Reading a nanobody interface on the Rho-binding antiterminator

The starting design is a 117-residue nanobody that sits against the bacterial Rho-binding antiterminator, touching it with both loops and framework. All structures and binding effects described here come from computation, not measurement.

Target sequence: MNATYQSYRPINCEFHDLLEDLATARRLTRVAYLDDAGTMRRGDGVITDVYARQGEEFLSMDSGETIRLDRLVEVHGQTLASFGNADGCAL

Starting nanobody: QLQLVESGGGLVQAGGSLRLSCTASGSALWMGWFRQGPGKEREFVASIIIYTGLTYYVDSVKGRFTISRDNAKNTLYLQMNSLKSEDTAVYYCAAWTEDSNGGSYHWGKGTRVTVSS

Residues are numbered sequentially along each chain, not by an antibody scheme. Binder L29 and I49 rest against target V73, while binder W30, W96 and Y105 gather around target M40. Binder L54 and T55 meet target Q6, and the backbone of the binder's long third loop hydrogen-bonds to target R30 and R42. Each variant is built on the current lead, the best design so far, and compared with it.

Q: Binder I49 touches target R71 and V73, and binder Y56 touches target L34 and R71. What do I49W and Y56L do together?

A: The variant is predicted to bind far worse, with no reliable pose. Tryptophan may be too bulky at 49, though either edit could be responsible.

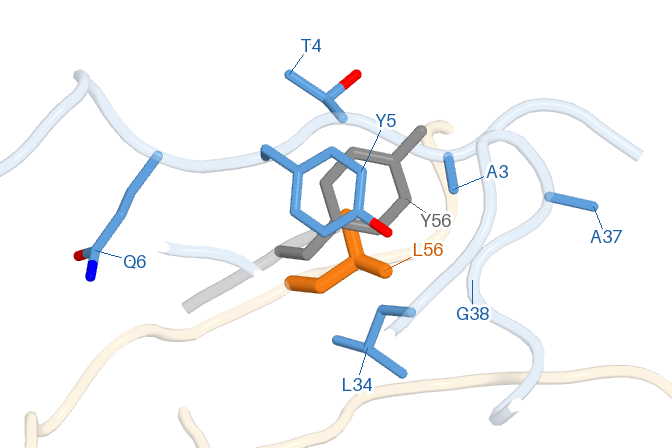
Y56L near target Y5, L34 and G38, with the old side chain gray, the new one orange and target residues blue. The close-ups each come from a single predicted structure, whose polar contacts are dashed; the text goes by what most predictions agree on, which may be fewer bonds.

Q: What about I49D alone, placing aspartate where isoleucine meets target R71 and V73?

A: The calculation strongly disfavors it and cannot place the binder with confidence. Despite the nearby arginine, a charged group probably makes a poor substitute for hydrocarbon against valine.

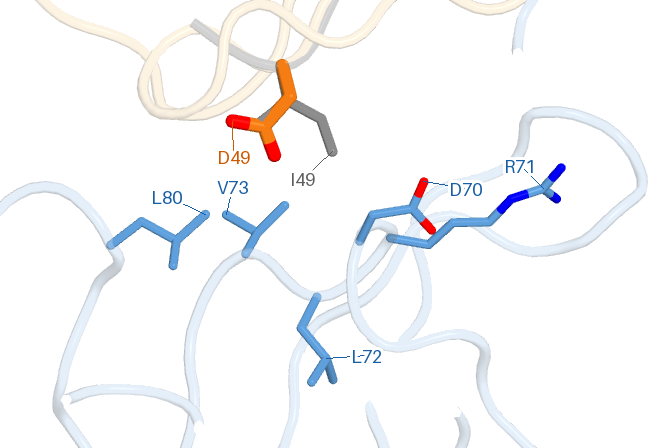
I49D laid onto the earlier pose, beside target R71 and V73.

Q: Binder N101 hydrogen-bonds through its backbone to target R30 and R42. How does N101S fare?

A: Predicted binding is about the same, so the edit is not kept. Serine retains the bond to target R42 but not R30. A backbone contact plausibly asks little of the side chain.

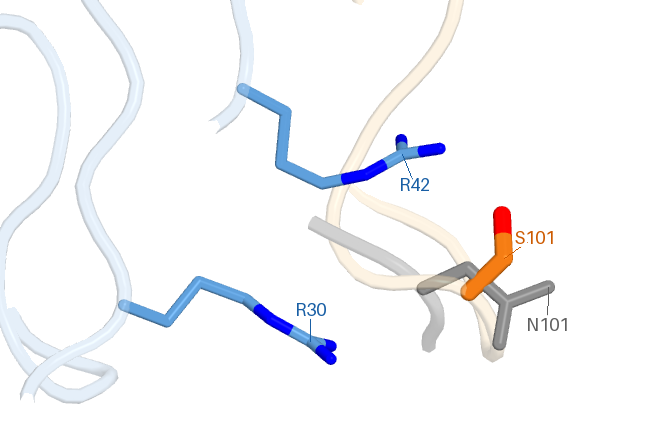
N101S beside target R30 and R42.

Q: Binder L54 lies against target Q6 and D70. What happens with L54N?

A: The calculation has no clear preference, and the current lead stands. Asparagine leaves target D70 but hydrogen-bonds to target Q6, while binder Y56 gains a bond to the target D70 backbone. These bonds may offset the lost packing.

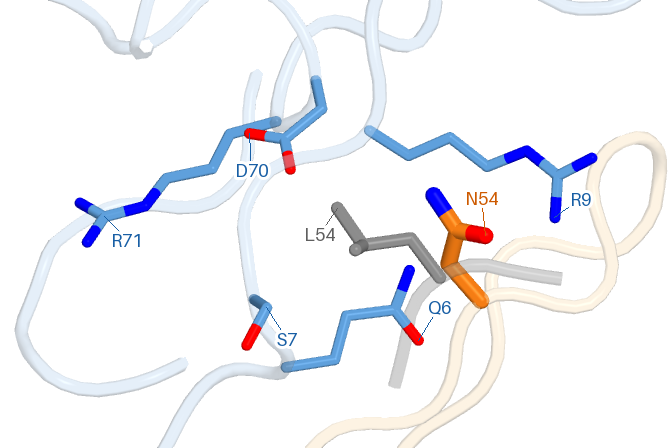
L54N near target Q6 and D70.

Q: Binder W30 covers target L34 and M40. What if W30V joins I49E, by target R71 and V73, and N101D, by target R30 and R42?

A: Together they are predicted to impair binding, and the pose becomes uncertain. An acid at 49 is again a suspect, although its effect is not isolated.

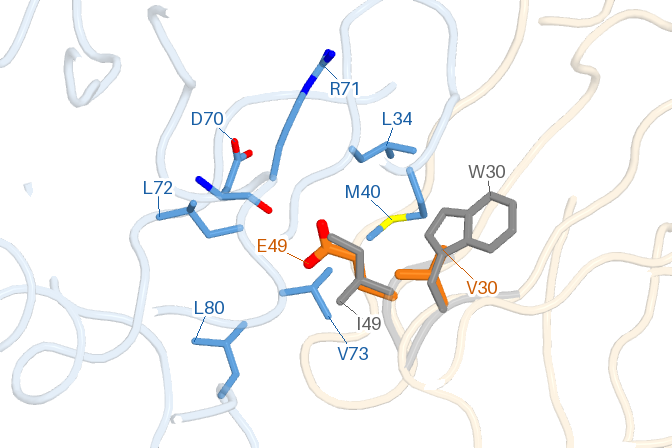
I49E and W30V laid onto the earlier pose, near target L34, M40 and V73.

Q: Binder Y51 touches target A81, binder N101 meets target R30 and R42, and binder Y105 rests on target T39 and M40. How do Y51M, N101Y and Y105K perform?

A: This combination is predicted to bind worse. No dependable contacts explain why, but flexible lysine may poorly replace a ring that both packs against target M40 and bonds to its backbone.

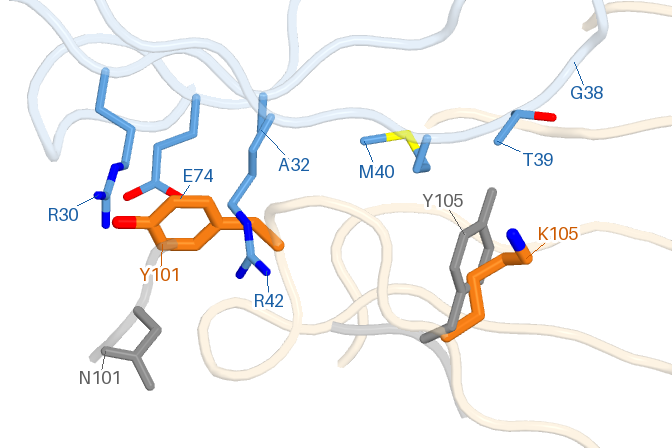
N101Y and Y105K laid onto the earlier pose, near target R30, M40 and R42.

Q: Binder S47 grazes target L34, and binder Y56 leans on target L34 and R71. What follows from S47V with Y56N?

A: The pair is heavily disfavored by the calculation, leaving no convincing pose. Valine might crowd its neighbors, or polar asparagine might suit the target leucine badly.

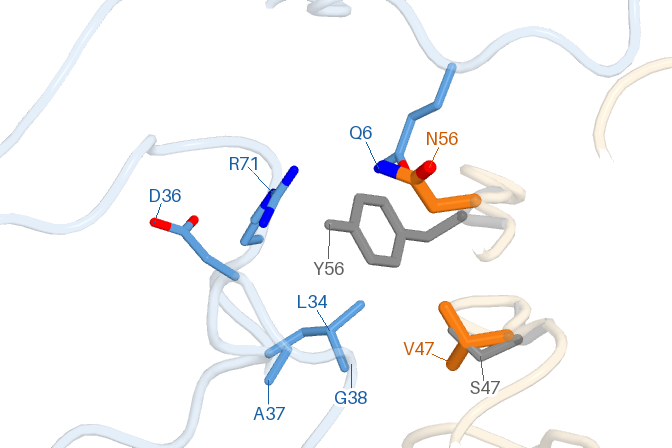
Y56N and S47V laid onto the earlier pose, near target L34 and R71.

Q: The backbone of binder T55 bonds to target Q6. How does T55I fare with Y56F, by target L34 and R71, and Y105P, by target T39 and M40?

A: Binding is predicted to be worse, and the placement is unresolved. Proline removes an aromatic ring and constrains the backbone, which is one possible cost among these edits.

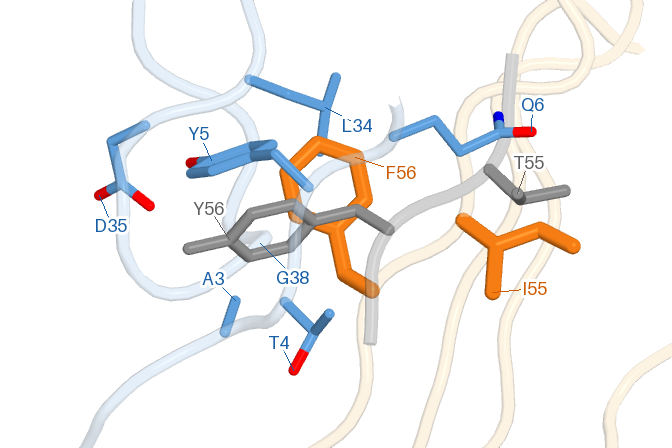
Y56F and T55I near target Y5, Q6 and L34.

Q: Binder L29 contacts target V73 and T79, binder G53 skims target R9, and binder L54 meets target Q6 and D70. What do L29V, G53V and L54V do?

A: The calculation disfavors them and offers no trustworthy pose. Valine reaches less far than leucine and allows fewer backbone shapes than glycine, and either could matter.

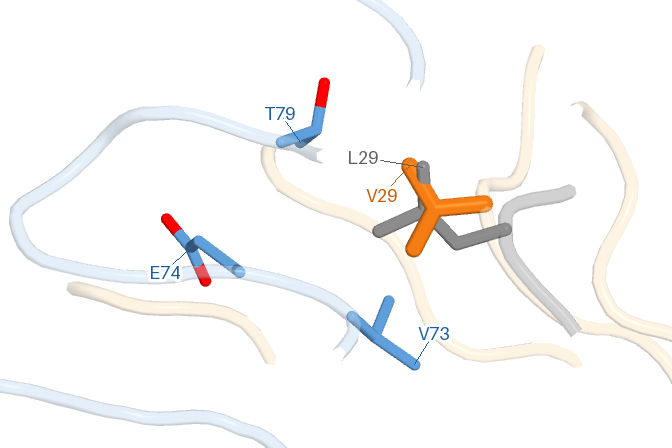
L29V beside target V73, E74 and T79.

Q: What does S47G do by removing the serine side chain that brushes target L34?

A: It is predicted to improve binding greatly, and this variant becomes the current lead. Glycine makes no lasting target contact. However, binder L54 now reaches target Y5, binder T55 pairs backbones with target Q6, and binder Y56 bonds to the target G38 backbone. The benefit seems indirect, perhaps from room for the neighboring strand to settle.

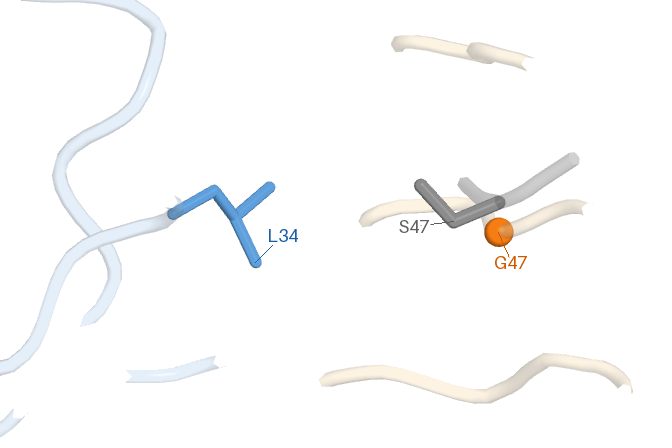
S47G beside target L34.

Q: Binder Y56 now packs against target Y5, L34 and G38, and binder Y105 against target M40, each also bonding to target backbone. What about Y56F with Y105H?

A: The variant is predicted to bind much worse, without a clear pose. Both tyrosine hydroxyls disappear, so lost hydrogen bonds may contribute, but the two effects cannot be separated.

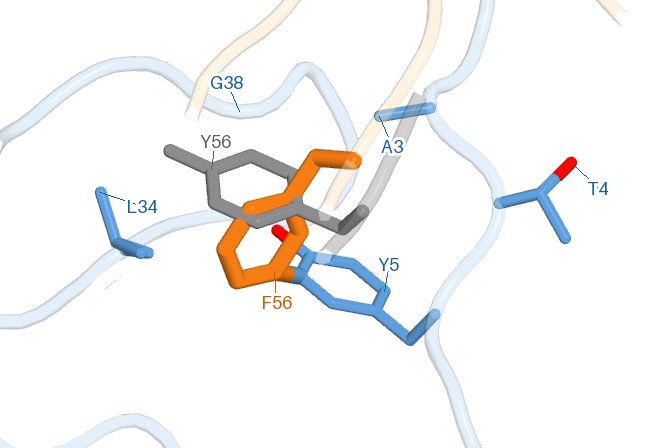
Y56F near target Y5, L34 and G38.

Q: Binder L54 touches target Y5, Q6 and D70, binder E98 sits by the like-charged target E74, and binder G102 skirts target R30, A32, R42 and E74. How do L54Y, E98R and G102H fare?

A: They are predicted to impair binding severely, and no firm pose emerges. Arginine should relieve the charge repulsion, but every edit adds bulk, which may outweigh that.

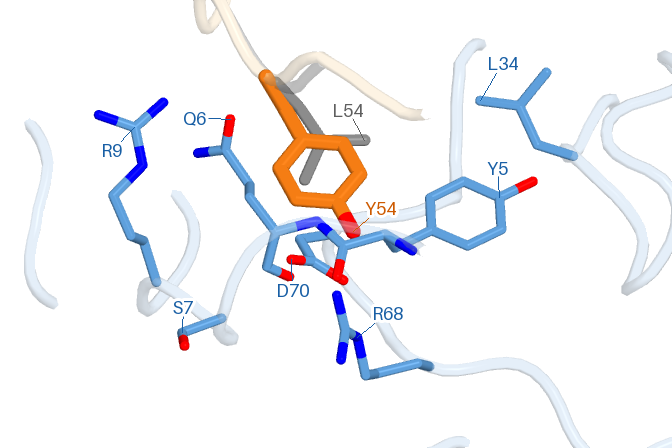
L54Y laid onto the earlier pose, near target Y5, Q6 and D70.

Q: Binder Y56 spans target Y5, L34 and G38, while binder S104 only just reaches target R42. What comes of Y56V with S104G?

A: The calculation favors the pair, and both edits join G47 in the current lead. Valine keeps the contact with target Y5, and glycine has no steady partner. Binder I49 and L54 gain packing against target R71, and binder D59 against target A3. Binder E98 no longer sits close to target E74, though binder G103 loses its bond to target R42. Smaller side chains may let the interface reseat, but neither edit can take sole credit.

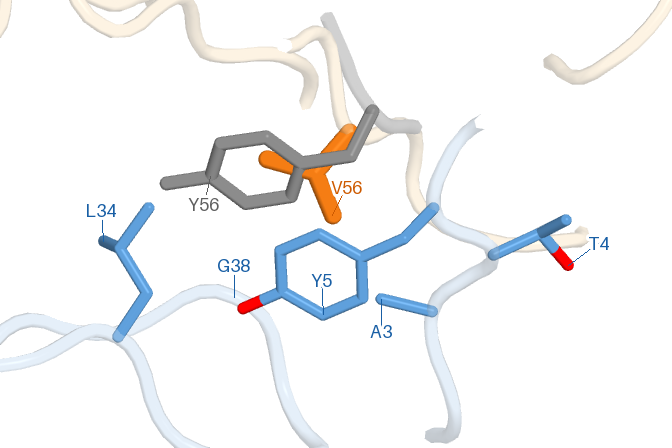
Y56V near target A3, Y5 and L34.

Q: Binder V56 rests on target Y5, and binder W96 on target M40. What happens with V56Y and W96M?

A: The result is predicted to bind far worse. Tyrosine recovers its earlier contacts and methionine still touches target M40, but binder F44 leaves target G38 and binder D59 leaves target N2 and A3. The larger residue at 56 may prop the framework away, or tryptophan's broad surface may be missed.

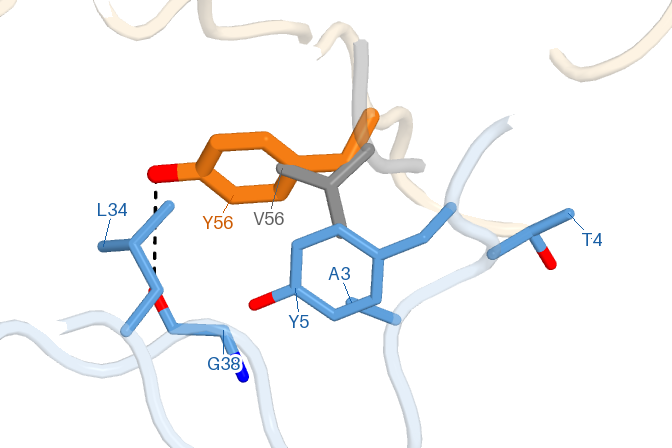
V56Y near target A3, Y5, L34 and G38.

Q: Binder I49 nestles among target L34, R71 and V73, and binder G53 grazes target Q6. How does I49Y with G53S compare?

A: It is strongly disfavored by the calculation. Tyrosine bonds to the target L72 backbone and touches target L72, V73 and L80, giving up L34 and R71. Serine makes only glancing contacts. The ring may fit this hollow less well than isoleucine, though serine could also strain the turn.

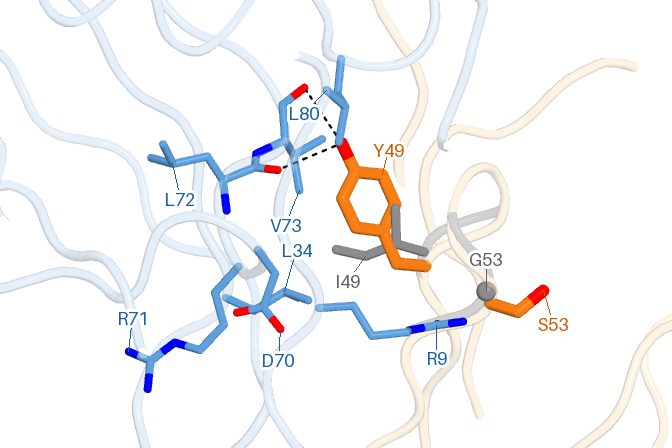
I49Y and G53S near target R9, L72, V73 and L80.

Q: Binder Y105 lies against target M40 and bonds to its backbone. What does Y105L do alone?

A: The edit is predicted to impair binding. Leucine holds no steady target contact, and a new bond from the binder T52 backbone to target R9 apparently cannot compensate. Hydrophobicity alone seems insufficient here.

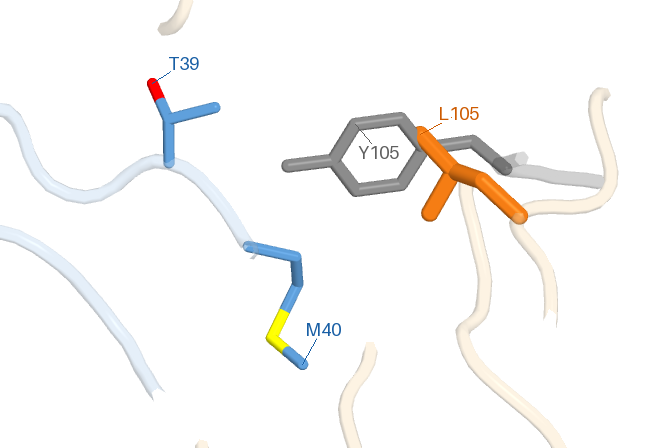
Y105L beside target T39 and M40.

Q: Binder W30 touches target L34 and M40, binder I49 touches target L34, R71 and V73, and binder V56 touches target Y5. What about W30V, I49L and V56Y?

A: Much worse binding is predicted, with no credible pose to inspect. Leucine branches differently from isoleucine and tyrosine restores bulk at 56, but the cause remains open.

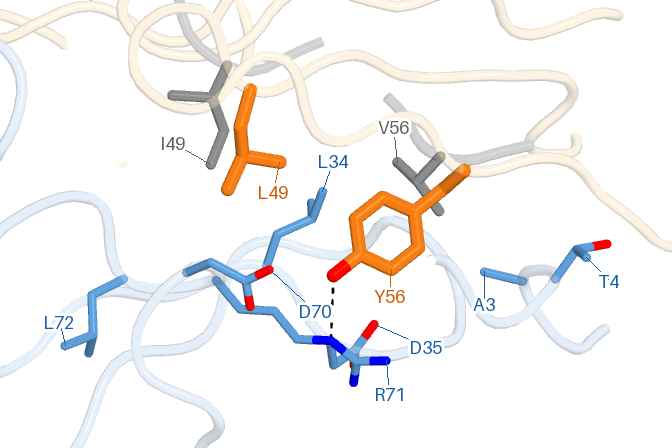
V56Y and I49L near target A3, L34 and R71.

Q: Binder W30 covers target L34 and M40, binder G47 has no lasting contact, and binder T52 touches target L80. How do W30V, G47S and T52N fare?

A: This variant is predicted to bind better and becomes the current lead. Valine packs against target M40 and V73, and serine brushes target L34 and G38. Asparagine bonds to the target D70 backbone, while its own backbone bonds to target R9. Binder Y51 picks up target L80, and binder V56 adds target A3 and T4. The new bonds may help, and serine may be easier to accommodate with smaller residues at 30 and 56, but no edit is isolated.

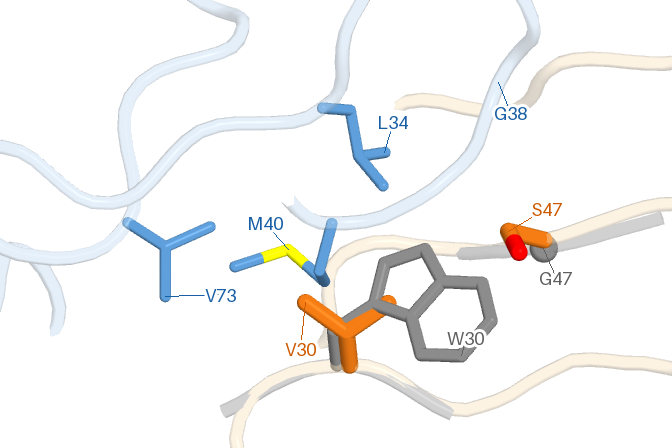
W30V and G47S near target L34, G38, M40 and V73.

Q: Binder L54 lies among target Y5, Q6, D70 and R71. What does L54Q do?

A: The calculation disfavors it, so leucine stays. Glutamine bonds to target D70 and the backbone of target Q6 and S7, but loses target R71, and binder T55 loses a backbone bond to target Q6. The added bonds may not repay the lost contacts and the cost of stripping water from a long polar side chain.

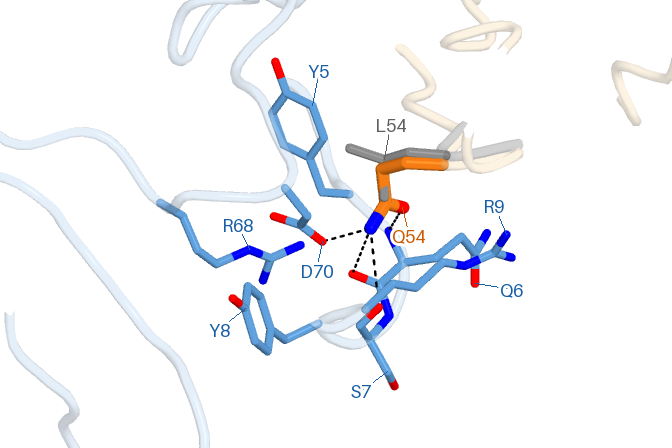
L54Q near target Y5, Q6, S7 and D70.

The best design overall carries W30V, T52N, Y56V and S104G, with serine back at 47. It has a confidently modelled interface and is predicted to bind far better than the start.

Final sequence: QLQLVESGGGLVQAGGSLRLSCTASGSALVMGWFRQGPGKEREFVASIIIYNGLTVYVDSVKGRFTISRDNAKNTLYLQMNSLKSEDTAVYYCAAWTEDSNGGGYHWGKGTRVTVSS

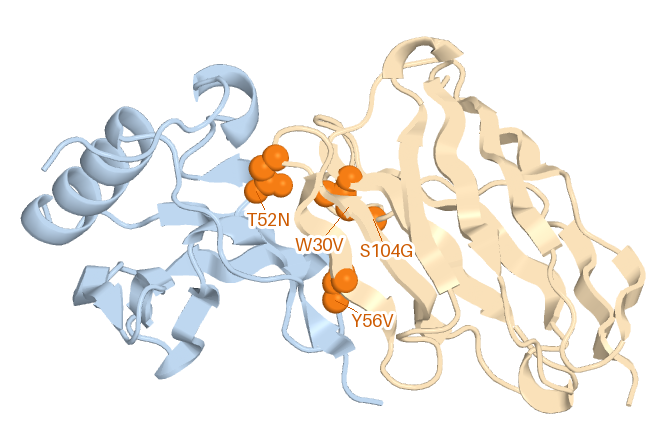
The final complex, with the target pale blue, the binder pale orange and side chains that differ from the start as orange spheres.

For this target, the predictions favor closely fitted hydrophobic packing, edged by hydrogen bonds to backbone. Binder L29, V30 and I49 surround target V73. Isoleucine is preferred at 49: aspartate is disfavored alone, as is every combination that replaces it. Around target M40, the favored designs keep binder W96 and Y105, the latter supplying both a ring and a hydrogen bond.

Binder residues 55 to 59 pair backbones with the target's N-terminal stretch. Here the calculations favor a compact valine at 56 and, nearby, asparagine at 52, each alongside its companion edits. Position 54 takes leucine, with asparagine tolerated in the starting design, while the value of glycine at 47 appears to depend on its neighbors.

The predictions argue against acids or large rings at binder position 49, replacing binder Y105, and trading snug packing for extra hydrogen bonds, as glutamine does at binder position 54.